Biochemist: The target is a gamma-glutamylcyclotransferase family protein from Planctomycetota.

Target sequence: MDVEEELITIFVYGTLKRGDCRHHVVSRFHFLGEAVTQPVYRLFHLGSYPGLVEVAEDGSEVQGELYAIDPERIREVDEIEGVEAGLYQRVPVQLQSPWRISGAETYLYLGDVSHAKDLGTHWEVAES

Starting binder: NEYYEEMFEKTREFKRMLVSARDKGFLSQEEVRELHEELMELEYDFLYEIKRHPESEYEEIYDKSTERIAKLKEKFREKVKENLQ

Structure prediction before any mutation:
Amino acid sequence: MDVEEELITIFVYGTLKRGDCRHHVVSRFHFLGEAVTQPVYRLFHLGSYPGLVEVAEDGSEVQGELYAIDPERIREVDEIEGVEAGLYQRVPVQLQSPWRISGAETYLYLGDVSHAKDLGTHWEVAES
Amino acid sequence: NEYYEEMFEKTREFKRMLVSARDKGFLSQEEVRELHEELMELEYDFLYEIKRHPESEYEEIYDKSTERIAKLKEKFREKVKENLQ
Repeated sequence: MDVEEELITIFVYGTLKRGDCRHHVVSRFHFLGEAVTQPVYRLFHLGSYPGLVEVAEDGSEVQGELYAIDPERIREVDEIEGVEAGLYQRVPVQLQSPWRISGAETYLYLGDVSHAKDLGTHWEVAES
Repeated sequence: NEYYEEMFEKTREFKRMLVSARDKGFLSQEEVRELHEELMELEYDFLYEIKRHPESEYEEIYDKSTERIAKLKEKFREKVKENLQ
């Protein structure tokens, strides 16, 4: 049998955050805390949801939340985020302290953002 | 919560159809992305409609959303047909 459980730490910055419309996707998993990225990303408005992209300069410190998810369930989250369909890619994310060595991953948007509005540091949680 | 699970099952099925079509060469990656993004907006519309209406209207909202998924599947089939011509 496998070694002890290997949880995956996921940084969420959009509709999966607490209080937002898709939060139920991660709500059963262990919430680790709030986190902020290094300023090597930009956050874009894509309609009803946001997308995070990696940038070489002039990035933002993007606010989000961390969850610990078991490996079996991460595949469901990947499917919901359209990873196999090429919409988002799950990759390591650079976070500020105290999460610098967390090994956290996030979902980078792979589509065109050339006409999208830059949101700066955070996605506003939708009111229920 | 049953409405969320059923809707997610339907949208996940369609996502799998998109990936399969791309892998077989019937759709480009950009066409898959376009259809997937339309599906996501449909799902978000469903979630907002459920929150804004009384429970007595949930079945109607769900039925309308599933009809929209069926129309999106038809759009998918037309794109595949066009690419094969």

Structural biologist: All structures and outcomes here are computed predictions about the interface, not measurements.

Biochemist: The first trial pairs R16H with R22Q. Binder Arg16 forms a salt bridge with target Glu79, and binder Arg22 hydrogen-bonds to the backbone of target Glu84 and Ala85. How is the favourability of binding affected?

Structural biologist: It is predicted to drop, and no reliable pose emerges. Losing long, positive side chains beside an acidic patch may hurt, but neither swap can be blamed individually.

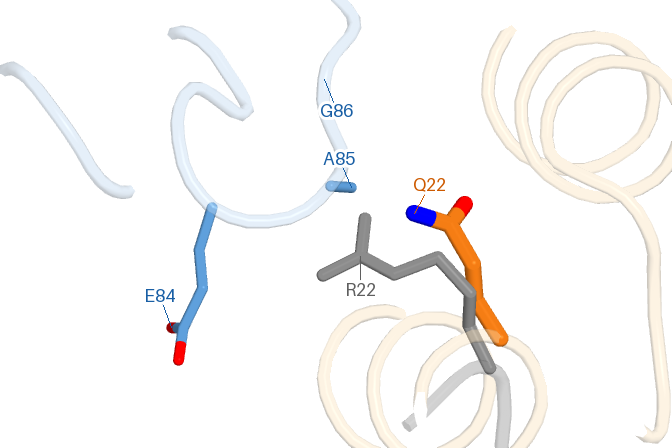
R22Q near target Glu84, Ala85 and Gly86, with the old side chain gray, the new orange and target residues blue. Throughout, dashed lines are the polar contacts of just the one model drawn; the description keeps to bonds found in a majority of the models.

Biochemist: Binder Glu41 hydrogen-bonds to target Ser48's backbone and side chain. Would E41Q improve our hit?

Structural biologist: No, it's a lateral change in the predictions. Glutamine keeps the side-chain bond, so the charge seems dispensable.

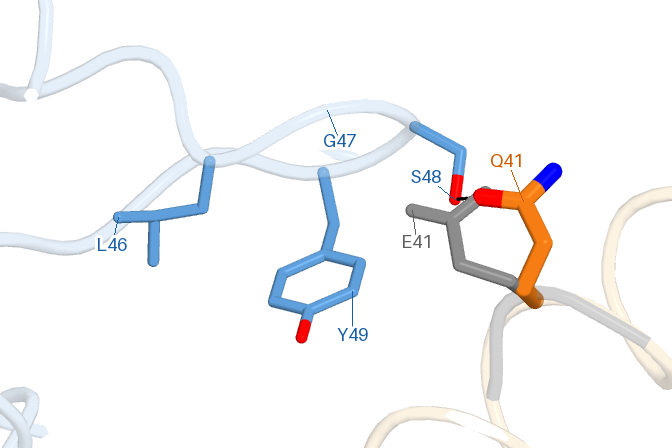
E41Q beside target Ser48 and Tyr49.

Biochemist: Binder Arg12 rests against target Glu79 and forms a salt bridge with it. Might R12K bind more poorly?

Structural biologist: No, predicted binding is similar. Lysine keeps the packing without the bridge, which suggests that bridge is not essential.

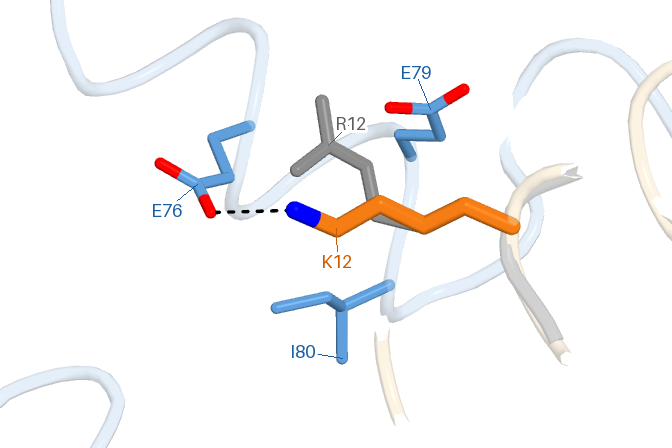
R12K near target Glu76, Glu79 and Ile80.

Biochemist: Binder His36, on the second helix, leans on target Leu87. What does H36G do to binding?

Structural biologist: Predicted favourability rises sharply, making this the best design so far. Glycine only grazes Leu87, but binder Met40 now reaches target Leu87 and Tyr88, and binder Glu37 packs against target Tyr109. Glycine usually destabilizes helices, so relief of crowding probably outweighs that cost.

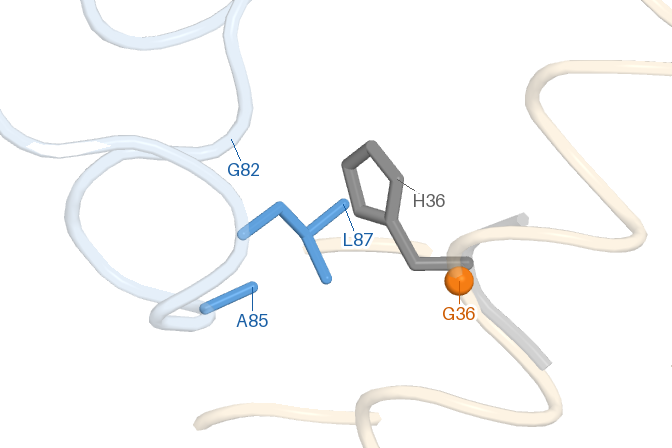
H36G facing target Gly82, Ala85 and Leu87.

Biochemist: That Met40 now sits against target Tyr49, Leu87 and Tyr88. Would M40E be an improvement?

Structural biologist: No, a large predicted setback, with no dependable pose. Burying a charge among these hydrophobic side chains is probably costly.

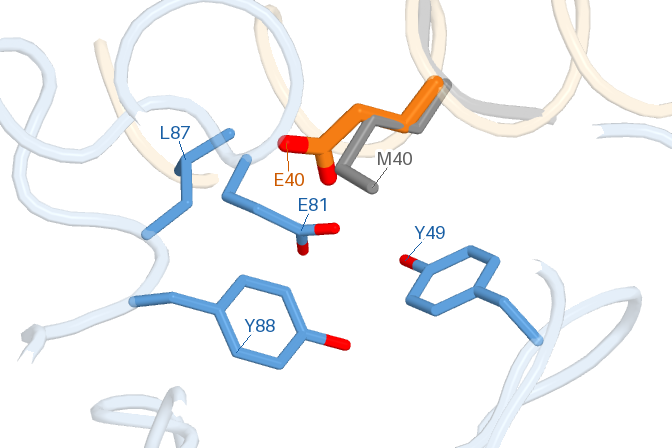
M40E, laid onto the earlier pose, among target Tyr49, Glu81, Leu87 and Tyr88.

Biochemist: Binder Gln29 hydrogen-bonds to target Ala85's backbone. Might Q29F weaken binding?

Structural biologist: Yes, much poorer binding is expected. Phenylalanine cannot make that bond and finds no lasting contact. Binder Arg33 also loses its packing on target Leu87 and Gly111, so the glutamine may steady this end of the helix.

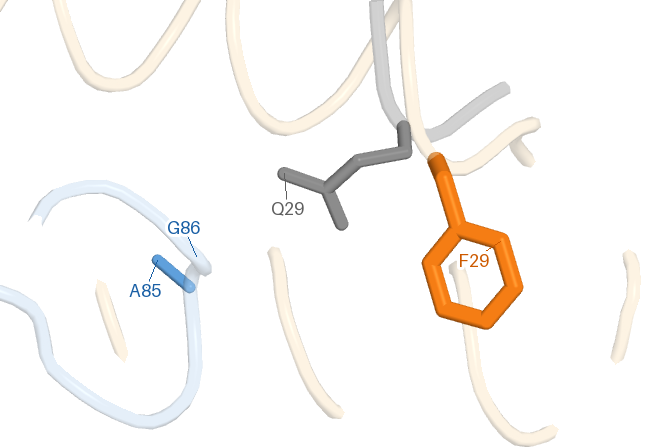
Q29F near target Ala85 and Gly86.

Biochemist: On the first helix, binder Tyr4 packs against target His24 and hydrogen-bonds to it. How does Y4S affect favourability?

Structural biologist: It goes down in the prediction. Serine makes no consistent contact, presumably being too short to reach.

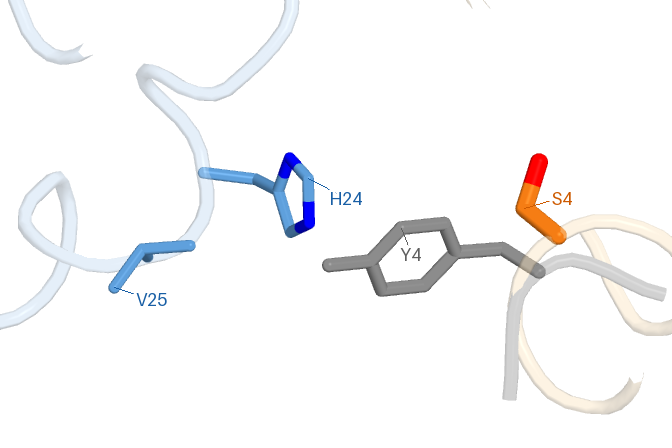
Y4S near target His24 and Val25.

Biochemist: Binder Arg33 hydrogen-bonds to target Gly86's backbone and lies against Leu87 and Gly111. Would R33Y improve on the best design so far?

Structural biologist: No, a major setback is predicted, and the pose is uncertain. A rigid ring may be unable to reproduce arginine's backbone bond.

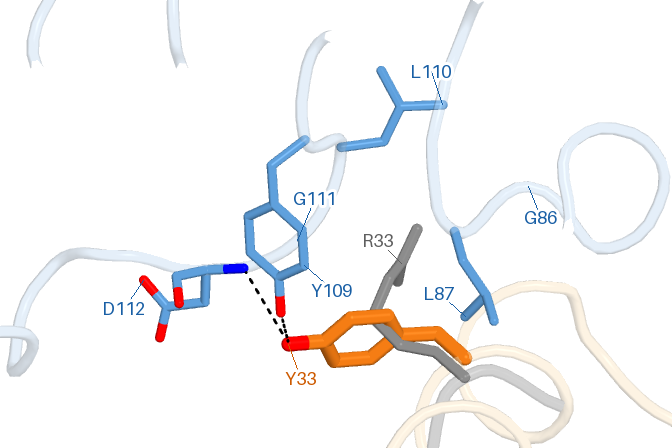
R33Y near target Gly86, Leu87, Tyr109 and Gly111.

Biochemist: Another trial combines R33F with E43G, where binder Glu43 forms a salt bridge with target Arg22. Might that bind more poorly?

Structural biologist: Yes, poorer binding is expected. Phenylalanine packs against target Gly86, Leu87 and Tyr109 through Gly111, but the backbone bond and the salt bridge are both gone. Either loss could matter, and the contacts don't explain why this pair fares less badly than tyrosine alone.

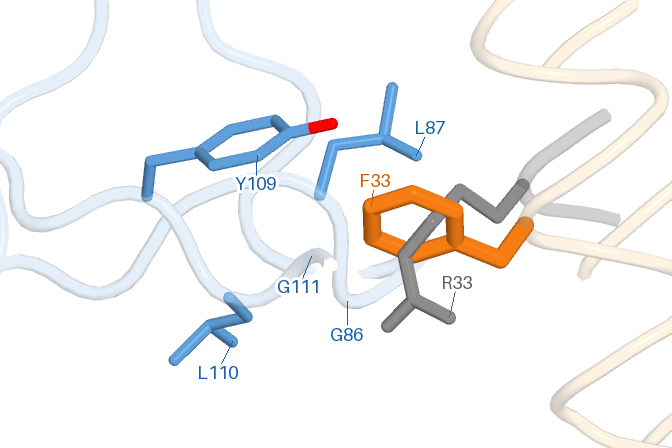
R33F against target Gly86, Leu87, Tyr109, Leu110 and Gly111.

Biochemist: Binder Val19 touches target Glu84 and Ala85, while binder Glu41 holds target Ser48. What do V19R and E41I do together?

Structural biologist: Predicted favourability falls steeply, leaving no trustworthy pose. Arginine may be too large, and isoleucine lacks the side-chain hydrogen bond that glutamine preserves, but their effects cannot be separated.

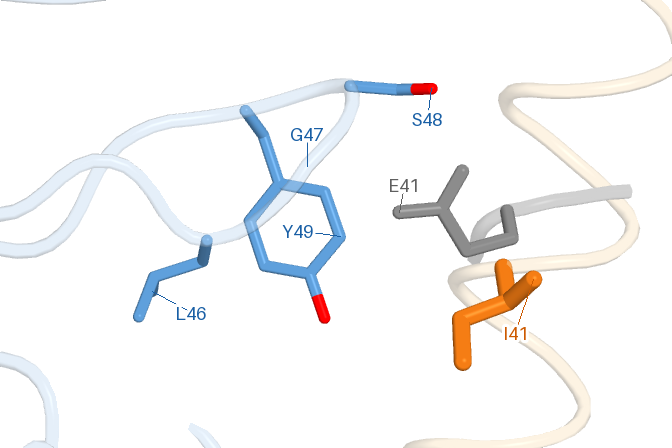
E41I beside target Ser48 and Tyr49.

Biochemist: Binder Tyr44 hydrogen-bonds to target Thr15 and packs against it, Cys21, Arg22, Ser48 and Tyr49. Would Y44S give us a better hit?

Structural biologist: Yes, a large predicted improvement, and it becomes the best design so far. Serine hydrogen-bonds to target Arg22, as does the backbone of binder Met40, though Met40 leaves target Leu87 and Tyr88. Binder Phe8 gains target Val25, and binder Tyr48 gains target Asp20. For all its contacts, the ring may have been preventing a closer fit.

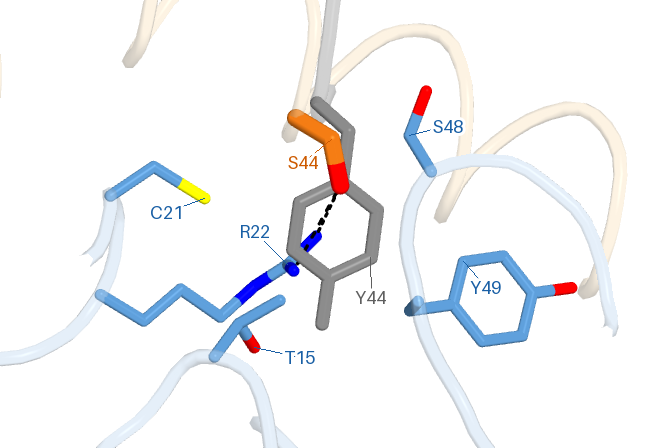
Y44S among target Thr15, Cys21, Arg22, Ser48 and Tyr49.

Biochemist: Binder Lys15 hydrogen-bonds to the backbone of target Glu79 and Ile80. Might K15M bind more poorly?

Structural biologist: No, the prediction is about the same. Methionine packs against target Ala85 and Leu87 instead, perhaps offsetting the lost bonds.

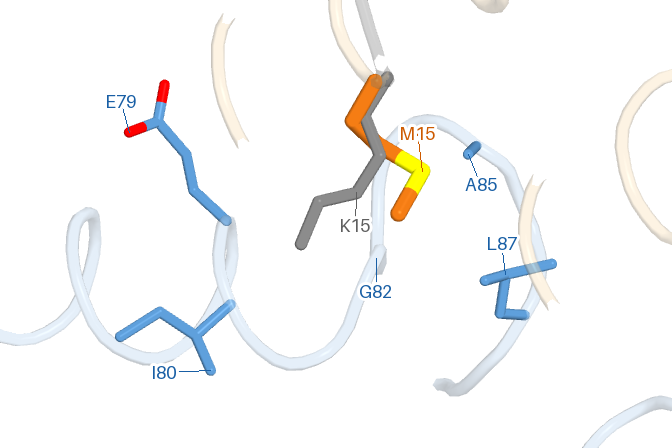
K15M near target Glu79, Ile80, Ala85 and Leu87.

Biochemist: Binder Gly36 just brushes target Leu87, and binder Asp45 hardly meets target Ser48. How do G36W and D45T affect favourability?

Structural biologist: It is predicted to fall a long way. Tryptophan contacts target Gly82, Ala85 and Leu87, while threonine holds nothing steadily. The binder's first helix loses contacts with target His24, Val25 and Glu79. A ring wedging the partners apart would fit the H36G result, though D45T may contribute.

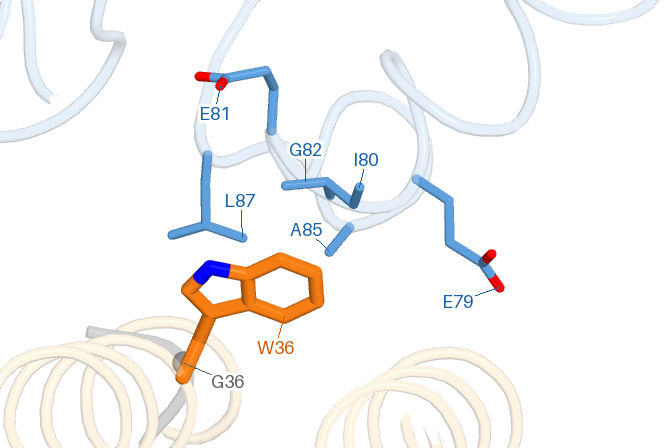
G36W against target Gly82, Ala85 and Leu87.

Biochemist: Binder Tyr4 now only packs on target His24. Would Y4H be an improvement?

Structural biologist: No, a sideways move is predicted. Histidine keeps the contact that serine loses, so either ring seems adequate.

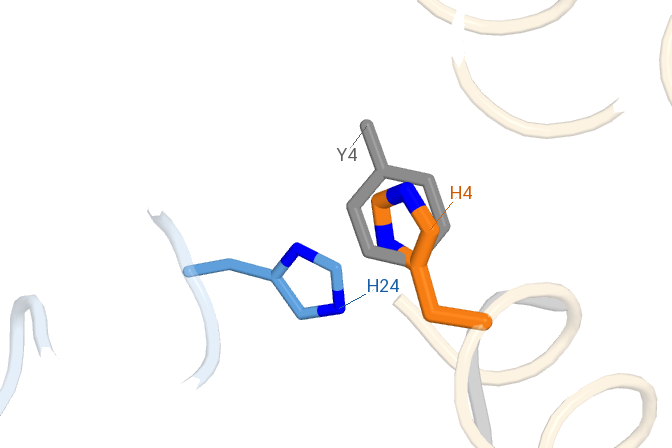
Y4H beside target His24.

Biochemist: Binder Met40 packs against target Arg22, Tyr49 and Glu81, with its backbone bonded to Arg22. Binder Leu47 covers target Cys21 and Arg22. Might M40S with L47K bind more poorly?

Structural biologist: Yes, far poorer binding is expected, without a credible pose. Serine removes hydrophobic bulk and lysine brings positive charge near the target's arginine; either could be responsible.

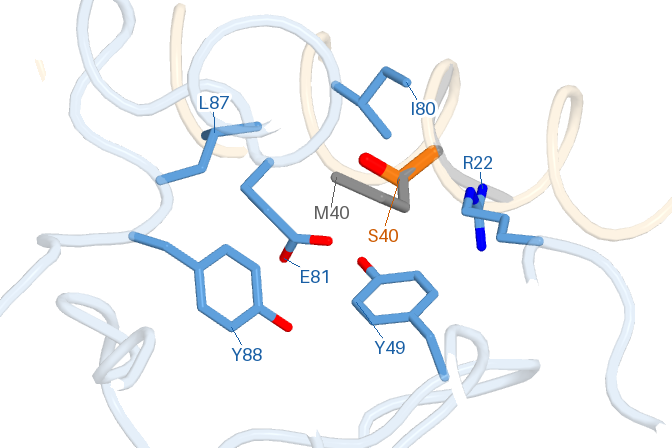
M40S, laid onto the earlier pose, near target Arg22, Tyr49 and Glu81.

Biochemist: Binder Tyr48 hydrogen-bonds to target Asp20 and touches Asp20, Cys21 and Ala126. Binder Lys51 hydrogen-bonds to target Gly19's backbone. What do Y48H and K51M do to favourability?

Structural biologist: It goes up in the prediction, giving a new best design so far. Histidine keeps the Asp20 bond and packs against target Cys21 and Ser48, while methionine spreads over target Asp20, Cys21, Ala126 and Glu127. The smaller ring may leave room for methionine, but the credit belongs to the pair.

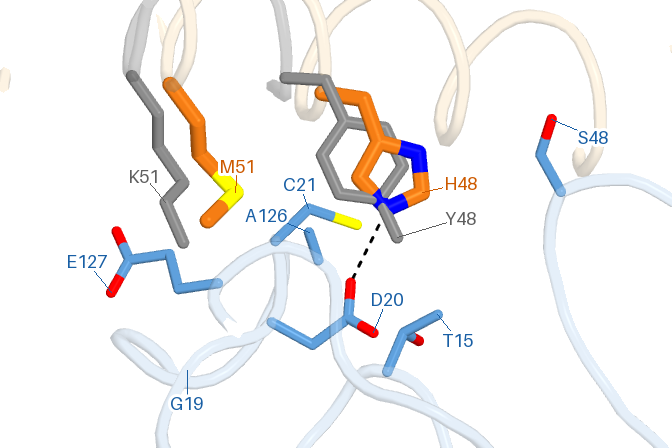
Y48H and K51M near target Asp20, Cys21, Ser48, Ala126 and Glu127.

Biochemist: In this design, binder Tyr4 still rests on target His24. Would Y4H improve it?

Structural biologist: No, it's again a lateral change by prediction. Histidine preserves the packing, which is apparently enough.

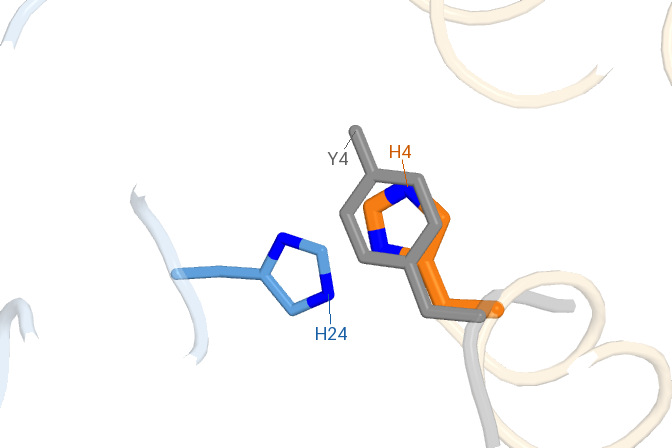
Y4H next to target His24.

Biochemist: And binder Arg12 retains its packing and salt bridge with target Glu79. Might R12K bind more poorly here?

Structural biologist: No, similar binding is expected. Lysine again keeps only the packing, and that seems to suffice.

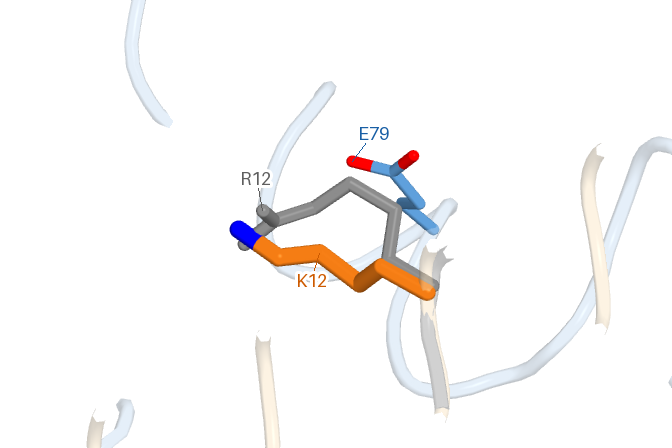
R12K beside target Glu79.

Biochemist: Which design is best overall?

Structural biologist: The one carrying H36G, Y44S, Y48H and K51M. It is predicted to bind far better than the start, with a confidently modelled interface.

Final binder: NEYYEEMFEKTREFKRMLVSARDKGFLSQEEVRELGEELMELESDFLHEIMRHPESEYEEIYDKSTERIAKLKEKFREKVKENLQ

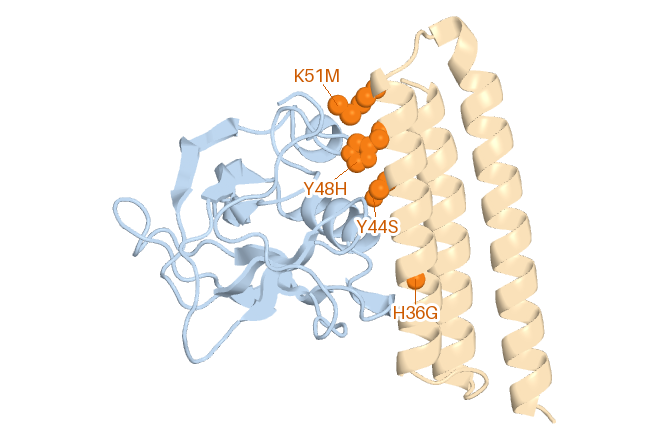
The final complex, target pale blue and binder pale orange, with side chains that differ from the start as orange spheres.

Biochemist: So what does this target want from a binder?

Structural biologist: The predictions favor a close-fitting second helix, with glycine at binder position 36 opposite target Leu87 and serine at 44 bonding to target Arg22. Between them, they favor hydrophobic Met40 against target Tyr49. Binder Gln29 and Arg33 supply hydrogen bonds to the backbone of target Ala85 and Gly86, and glutamate or glutamine at 41 serves target Ser48. Binder Leu47, His48 and Met51 cover the target loop around Cys21, with Glu43 pairing with target Arg22, though these are only tested in paired swaps.

Parts of the binder's first helix look more tolerant: tyrosine or histidine at 4, arginine or lysine at 12, and lysine or methionine at 15. Its Arg16, Val19 and Arg22, facing target Glu79, Glu84 and Ala85, seem safest retained, again on paired evidence. The predictions argue against bulky rings at binder positions 29, 33, 36 and 44, a negative charge at 40, and a side chain at 4 too short to reach target His24.